# A minibinder for a Slackia LysR regulator, side chain by side chain

The surface this binder covers is mostly helical. It has a hydrophobic patch near the N-terminus, a ridge of polar side chains, and a long helix where charged and nonpolar residues mingle. It belongs to a LysR family transcriptional regulator from Slackia, and the sequence used may represent just one domain.

Target: MNTEHLRYFITTVETSSYAEAARILFITPEGVSKAIKTLEKDYGVPLFEKDGRNIRPTQNGLCFYRKAKQLADGLIDMREWSKNVKQGIRQDE

Starting minibinder, 92 residues: SRLTLREILRAAGVPESEQPNVAAAIAGQLEFVEDPKAIMDRIKSPEDAIELIEDAKRRASNVEREFEKAGDPEGIREYEESGIRFIEFVDN

Folding the sequences together gives this model.
């Protein structure tokens, strides 16, 4: 699993635009699109669909978004746990 | 010494009810980066904070609209919760 691709995906859902996501992420729109196509291939489901000249997440795309955000929250929990351990060790010294 | 994310959002005029959603959007562009707290170093000037927050507001509105279109109020609730968790992570 490539977490960089997940970050690109999250930003693309939030912008509904490859170009806008690319600008925020400081990469090319083609780089964003390629990362998303890789995720779609890896998981076997379409995550975006055309919405006129723009894109929008599919129903599966929104479900995937919720799961990706939950995964990211879990990482924050791990970082908070490690921070508390370091502070406790330093305080005891 | 540095302002908290809550204080910055309040100072930028983000209504308290919208702060979780705006924070969730800020978090979204930083997901899985190694040091997401470093975003707080970028907002040393009012100009940097204004652009960041206005962009985050647009993204938060878009996410809410997509979940509304999908008939998924649970998605909206989870989005708000992710923003609250990010605020707590950054400010604590």
């Amino acid at each position: 699993m490539n977490t960089e691709h997940l970050r690109y995906f999250i930003t693309t859902v939030e912008t509904s635009s490859y170009a806008e996501a690319a600008r925020i992420l400081f990469i090319t729109p083609e780089g964003v699109s390629k990362a998303i196509k890789t995720l779609e291939k890896d998981y076997g489901v379409p995550l975006f669909e055309k919405d006129g000249r723009n894109i929008r997440p599919t129903q599966n795309g929104l479900c995937f978004y919720r799961k990706a955000k939950q995964l990211a929250d879990g990482l924050i929990d791990m970082r908070e746990w490690s921070k508390n351990v370091k502070q406790g060790i330093r305080q005891d010294e | 010494s540095r302002l908290t994310l809550r204080e910055i959002l309040r100072a930028a005029g983000v209504p308290e009810s919208e702060q979780p959603n705006v924070a969730a959007a800020i978090a979204g562009q930083l997901e899985f980066v190694e040091d997401p707290k470093a975003i707080m170093d970028r907002i040393k000037s009012p100009e940097d904070a204004i652009e960041l927050i206005e962009d985050a507001k647009r993204r938060a509105s878009n996410v809410e609209r997509e979940f509304e279109k999908a008939g998924d109020p649970e998605g909206i609730r989870e989005y708000e919760e992710s923003g609250i968790r990010f605020i707590e992570f950054v400010d604590n």

All structures and binding outcomes here come from computation, not from measurement. Each candidate carries substitutions in the binder and is compared with the template, the best design up to that point, beginning with the starting sequence.

## Helix 4 and the polar ridge

With p.Glu66Leu, the modelled interaction gets weaker. Glu66, on binder helix 4, lies against target Arg56, Pro57 and Leu62 and forms a salt bridge with the arginine. Leucine keeps Pro57 and Leu62 and reaches Val13, but cannot pair with a charge. Binder Ala24 and Gln29 also lose target contacts, so the cost in this background may not be purely local.

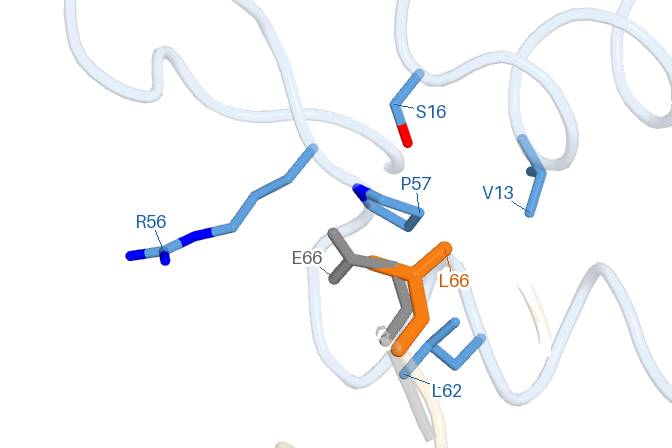
The p.Glu66Leu site with target Val13, Arg56, Pro57 and Leu62, showing the old side chain in gray, the new one in orange and target residues in blue. These views use one predicted model apiece and draw its polar contacts as dashes; a bond that most other predictions lack is treated as absent in the text.

Computed binding goes down sharply with p.Arg59Thr. On the same helix, Arg59 stretches across target Glu14, Thr15 and Ile24 and makes a salt bridge with Glu14. Threonine, short and neutral, touches only Glu14. Both the reach and the charge of arginine probably matter here.

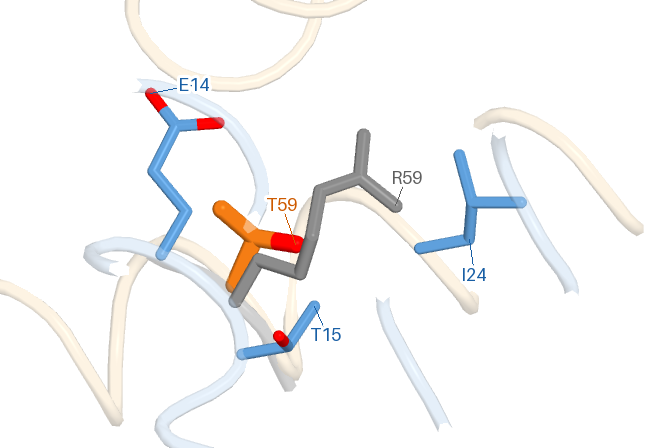
The p.Arg59Thr substitution beside target Glu14, Thr15 and Ile24.

## The loop after helix 2 and the contacts of helix 5

The combination p.Gln29Met/p.Phe32His/p.Glu34Asp underperforms badly in silico. Binder Phe32 normally nestles among target Thr3, Leu6, Leu71, Ala72 and Leu75, whereas the more polar histidine meets only Arg7. Met29 gives up the contact with target Ile24, and Asp34 loses a marginal one with Arg79. Leaving the hydrophobic patch is a plausible cause, though the substitutions cannot be judged separately.

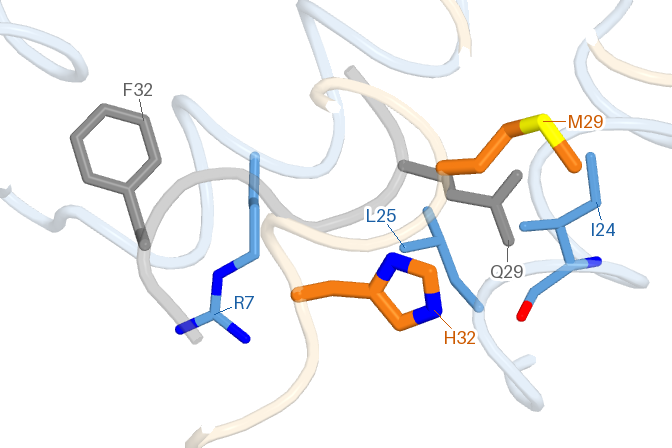
The p.Phe32His and p.Gln29Met sites with target Arg7, Ile24 and Leu25, the old binder overlaid on the new pose.

Next, p.Ala25His/p.Glu74Gln/p.Glu78Asn is predicted to be very damaging, and no reliable complex emerges. In the template, Glu74 and Glu78 of binder helix 5 attend target Arg66, with Glu78 forming a salt bridge to it and a hydrogen bond to Gln70. Ala25 only grazes target Glu14. Removing negative charge near the arginine, adding bulk at position 25, or both could be responsible.

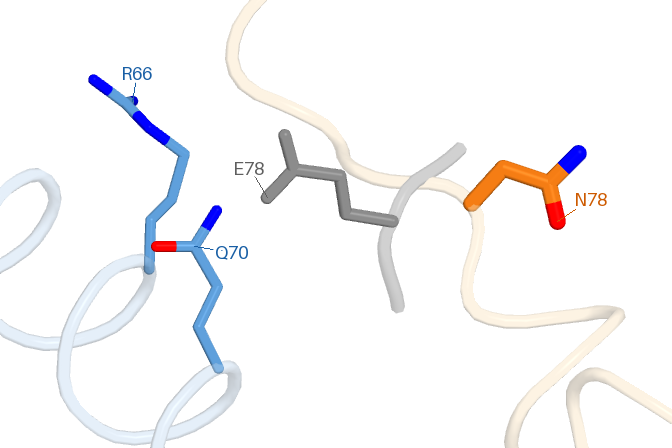
The p.Glu78Asn substitution with target Arg66 and Gln70.

Predicted binding is far weaker for p.Phe32Gly. Without a side chain, this loop position has no lasting contact with the hydrophobic patch, and neighboring Glu31 loses its salt bridge to target Lys69. Since the substitution comes alone, it suggests that the phenyl ring anchors the loop.

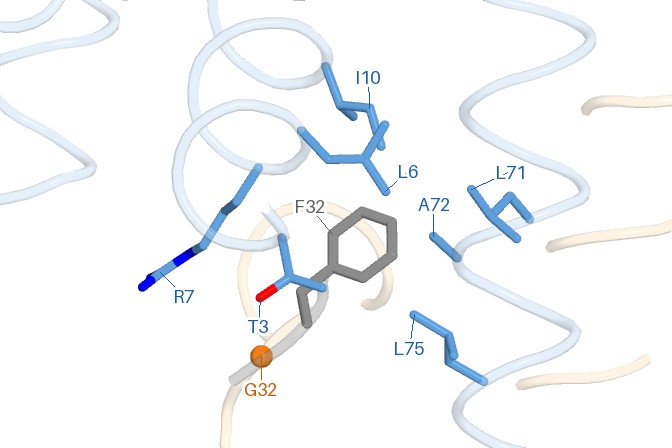
The p.Phe32Gly site with target Thr3, Leu6, Leu71, Ala72 and Leu75.

## Along the faces of helices 4 and 5

The p.Asn62Gln candidate falls far behind the template in silico, with no dependable pose. Binder Asn62 hydrogen-bonds to the backbone of target Val13 and Glu14, and to Ser16. Glutamine offers the same amide one carbon farther out, which may put it out of register with those partners.

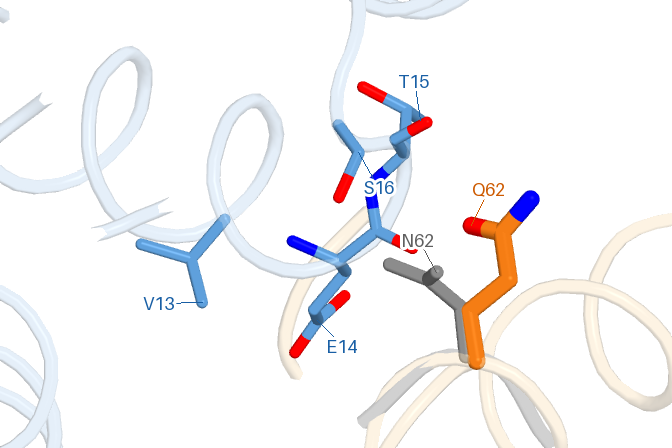
The p.Asn62Gln variant laid onto the earlier pose, with target Val13, Glu14, Thr15 and Ser16.

For p.Ala70His, computed binding drops steeply and the binder's placement becomes uncertain. Ala70, on helix 4, just brushes target Leu62. There may be too little room for a ring, although so faint a contact cannot establish the cause.

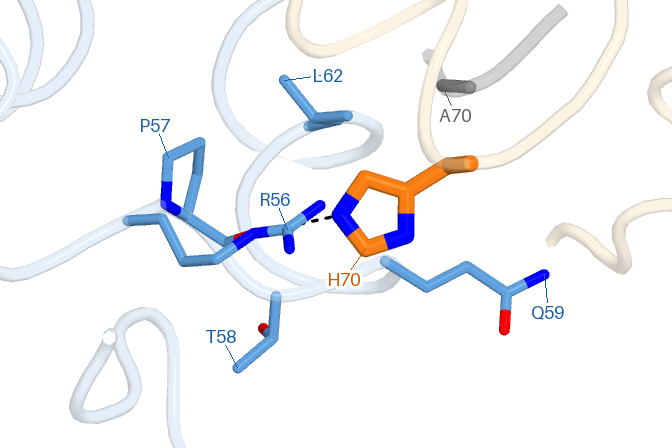
The p.Ala70His site near target Pro57, Gln59 and Leu62.

The modelled interaction gets much weaker with p.Phe86Tyr, again without a trustworthy pose. Phe86, on binder helix 5, hardly touches target Ile76, so the contacts do not explain the result. The added hydroxyl might disturb the binder's own packing.

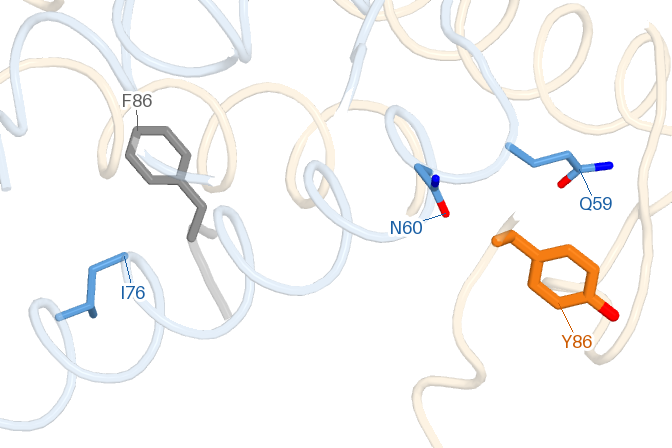
The p.Phe86Tyr variant laid onto the earlier pose, with target Gln59, Asn60 and Ile76.

The p.Asp55Ser substitution is predicted to be advantageous and becomes part of the template. Old and new side chains alike merely skim target Ile24 from helix 4, and binder Glu74 loses its packing against target Arg66. Shedding a charge beside a nonpolar residue could help, but the contacts show no clear reason for the gain.

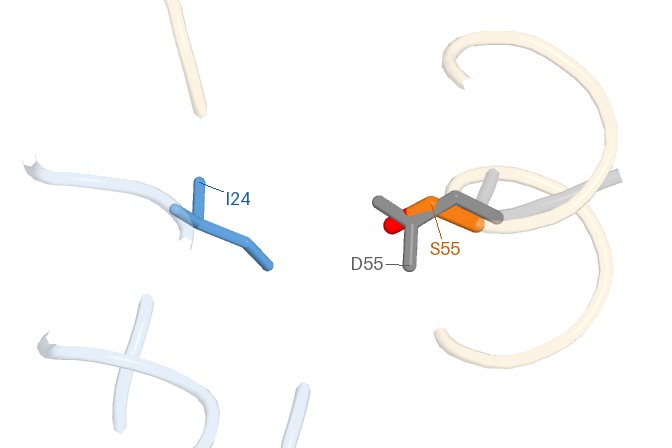
The p.Asp55Ser substitution next to target Ile24.

With p.Val63Ile/p.Phe67Tyr/p.Arg85Glu, predicted binding is much weaker and no convincing complex forms. In the template, Val63 rests on target Glu14 and Tyr65, Phe67 on Leu62, Tyr65 and Arg66, and Arg85 forms salt bridges with Asp73 and Asp77. A glutamate would be expected to repel those aspartates, but the larger side chains on helix 4 may share the blame.

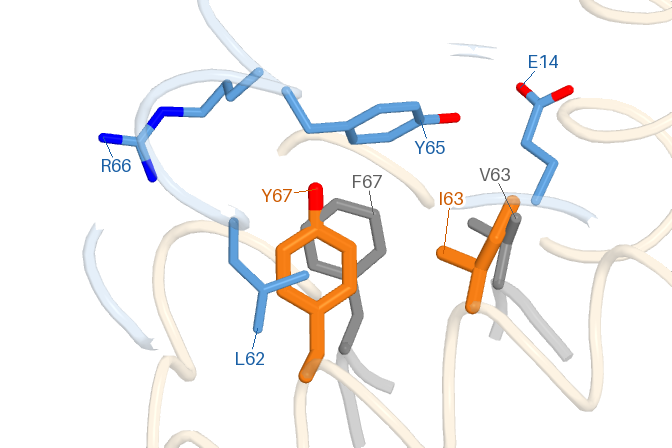
The p.Phe67Tyr and p.Val63Ile sites with target Glu14, Leu62, Tyr65 and Arg66.

## The hydrophobic patch and the Tyr65 region

Computed binding goes down with p.Phe32Tyr. Tyrosine adds only a hydroxyl, yet makes none of phenylalanine's steady contacts with the target patch, and binder Glu31 parts from target Lys69 and Ala72. The patch seems to prefer a wholly nonpolar ring.

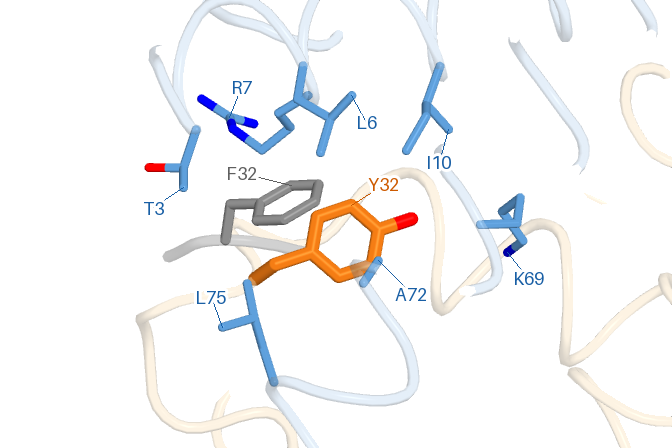
The p.Phe32Tyr substitution with target Thr3, Leu6, Arg7, Ile10, Ala72 and Leu75.

The trio p.Ala27Val/p.Phe67Trp/p.Arg85Pro is predicted to be severely damaging, leaving the pose unresolved. Valine enlarges a helix 2 residue that grazes target Lys69, and tryptophan needs more space than Phe67 occupies beside target Leu62 and Tyr65. Proline removes the charge facing the target aspartates and may distort helix 5. Any of these could contribute.

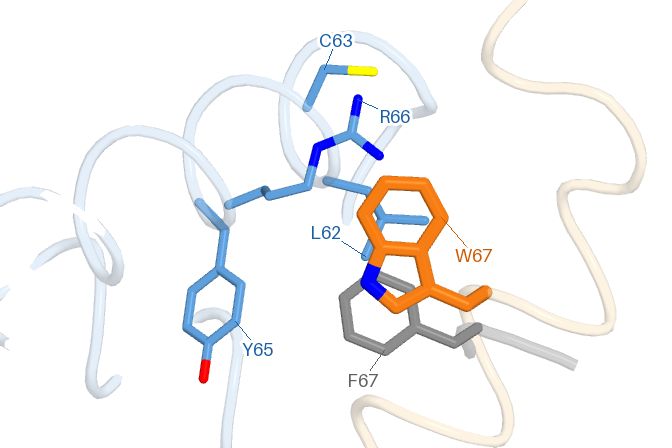
The p.Phe67Trp substitution with target Leu62, Cys63, Tyr65 and Arg66.

The p.Tyr79Lys candidate underperforms by a wide margin in silico. Tyr79, on binder helix 5, leans on target Tyr65 and Lys69, while lysine scarcely reaches Tyr65. Replacing a broad aromatic face with a flexible, positive chain probably suits neither the target's ring nor its lysine.

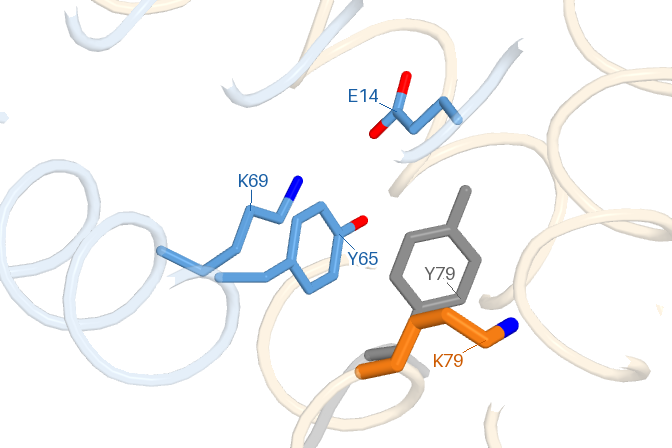
The p.Tyr79Lys site with target Glu14, Tyr65 and Lys69.

## Helix 2 and the loop that follows

The modelled interaction gets stronger with p.Gln29Gly, which is carried forward. Glycine abandons the glutamine's contact with target Ile24 and only brushes Arg7 and Ile10. The gains appear next door: binder Glu31 trades its Lys69 salt bridge for packing on target Leu75 and Ile76, and Phe32 adds a backbone hydrogen bond to target Thr3. Glycine's conformational freedom may let the loop settle more closely.

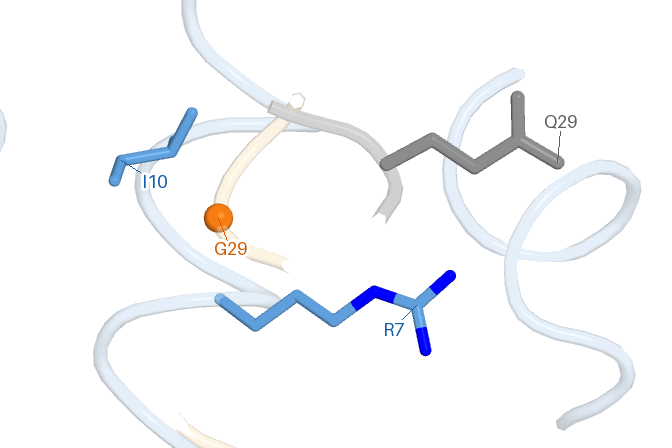
The p.Gln29Gly site with target Arg7 and Ile10, the old binder overlaid on the new pose.

Predicted binding is far weaker after p.Ala24Asp. Ala24, on helix 2, hydrogen-bonds through its backbone to target Lys69. Aspartate makes a salt bridge with that lysine but also brings its charge close to target Glu14, and the loop's newly gained contacts disappear. Repulsion and a displaced loop apparently outweigh the ion pair.

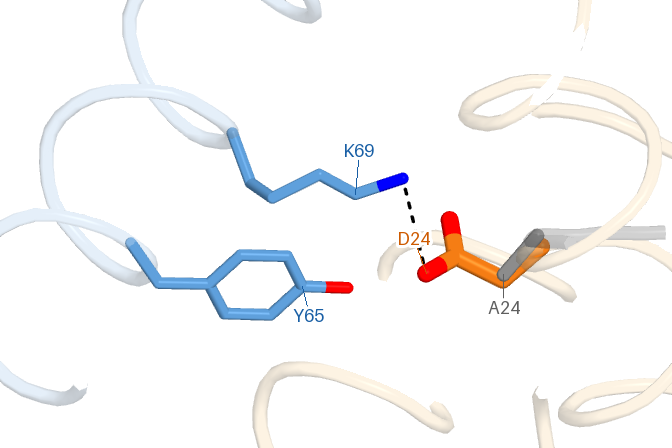
The p.Ala24Asp substitution with target Tyr65 and Lys69.

With p.Phe32Ala, computed binding goes down heavily. The methyl group holds none of the ring's contacts, which in this template include target Ile10. Binder Leu30 moves against target Thr3 and Ala72, while Glu31 leaves Ala72, Leu75 and Ile76. Being nonpolar seems insufficient at position 32 without the size to fill the patch.

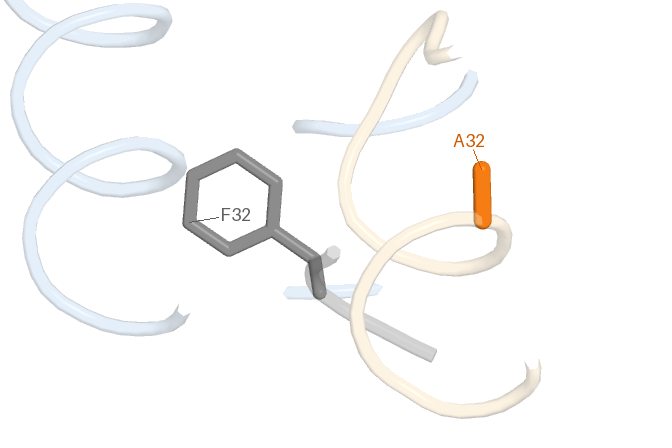
The p.Phe32Ala site, with the old binder overlaid on the new pose and no target residue near enough to draw.

## Helix 4 and the binder's C-terminal end

The p.Asn62Phe substitution is predicted to be highly damaging. The ring lies against target Glu14 and Thr15 but cannot reproduce the asparagine's hydrogen bonds to the target backbone and Ser16. Together with the glutamine result, this suggests a need for both polarity and the proper length.

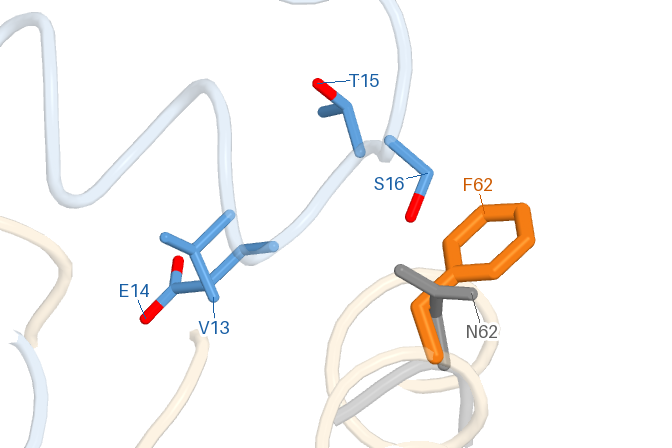
The p.Asn62Phe substitution with target Val13, Glu14, Thr15 and Ser16.

The p.Glu64Ile/p.Glu66Leu/p.Glu88Lys candidate outperforms the template in silico, and all three substitutions are kept. Leu66 again gives up the salt bridge to target Arg56 while staying on Pro57 and Leu62. Binder positions 64 and 88 make no sustained target contact before or after, so the contacts leave the gain unexplained. A less negative binder might suit the target's acidic residues. Leu66 alone lowered predicted binding in the starting design, so its effect may depend on context, or its companions may offset a cost.

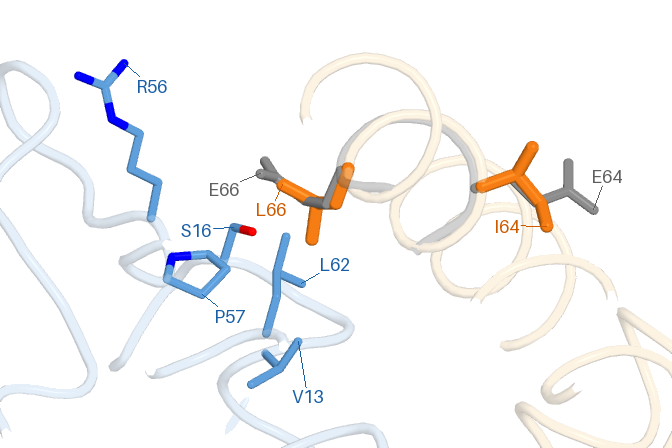
The p.Glu66Leu and p.Glu64Ile sites with target Val13, Arg56, Pro57 and Leu62.

For p.Phe89Ile, the modelled interaction gets weaker. Phe89, on helix 5, spans target Ile76, Arg79 and Glu80, but isoleucine misses Arg79. That arginine picks up backbone hydrogen bonds from binder Glu31 and Glu34, while binder Asp35 switches its salt bridge from Arg79 to Lys83. The flat ring probably covers this spot better than a branched chain.

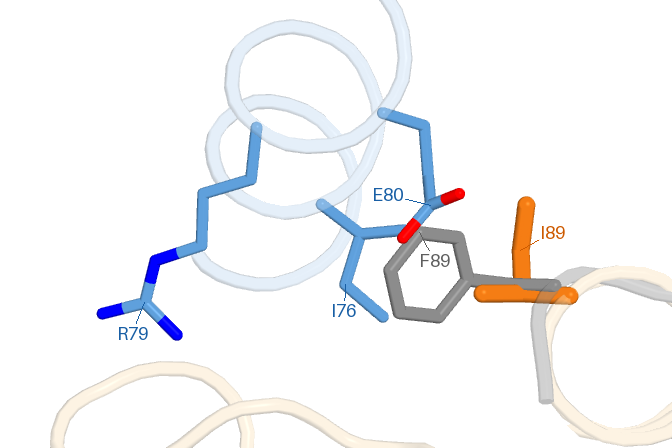
The p.Phe89Ile substitution with target Ile76, Arg79 and Glu80.

## The interface as a whole

The best design overall carries p.Gln29Gly/p.Asp55Ser/p.Glu64Ile/p.Glu66Leu/p.Glu88Lys. Its predicted binding is far stronger than that of the starting design, and its interface is modelled with confidence.

Final sequence: SRLTLREILRAAGVPESEQPNVAAAIAGGLEFVEDPKAIMDRIKSPEDAIELIESAKRRASNVIRLFEKAGDPEGIREYEESGIRFIKFVDN

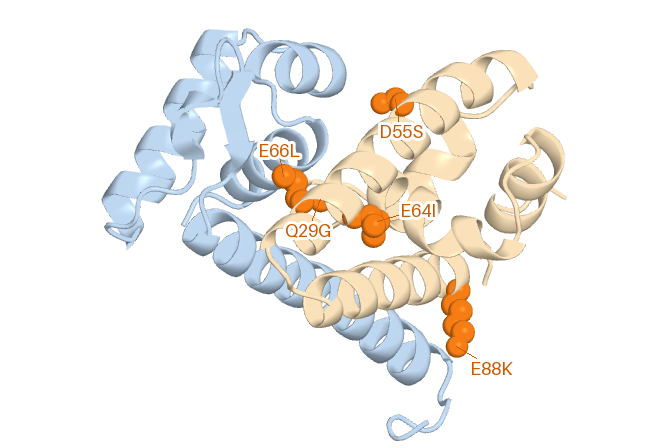
The final complex, with the target in pale blue, the binder in pale orange and the side chains that differ from the start as orange spheres.

The predictions favor a binder that places Phe32 in the target patch around Leu6, Ile10, Leu71 and Leu75, with a flexible glycine at position 29. Along the polar ridge, they favor a long, positive Arg59 against target Glu14 and a short amide, Asn62, for the nearby backbone and Ser16. Aromatic side chains are preferred at binder position 79, against target Tyr65, and at 89, over target Ile76 and Arg79. Binder Phe67, Glu78 facing target Arg66, and Arg85 facing target Asp73 and Asp77 also look worth keeping, though they were changed only in combinations.

The computed gains come from peripheral positions, including a neutral serine at 55 and the joint replacement of glutamates 64, 66 and 88. The predictions argue against shrinking Phe32 or making it polar, lengthening Asn62 or removing its amide, and placing an acid at position 24 near target Glu14. They also discourage histidine at 70 and tyrosine at 86, even though the original residues there make only glancing contact with the target.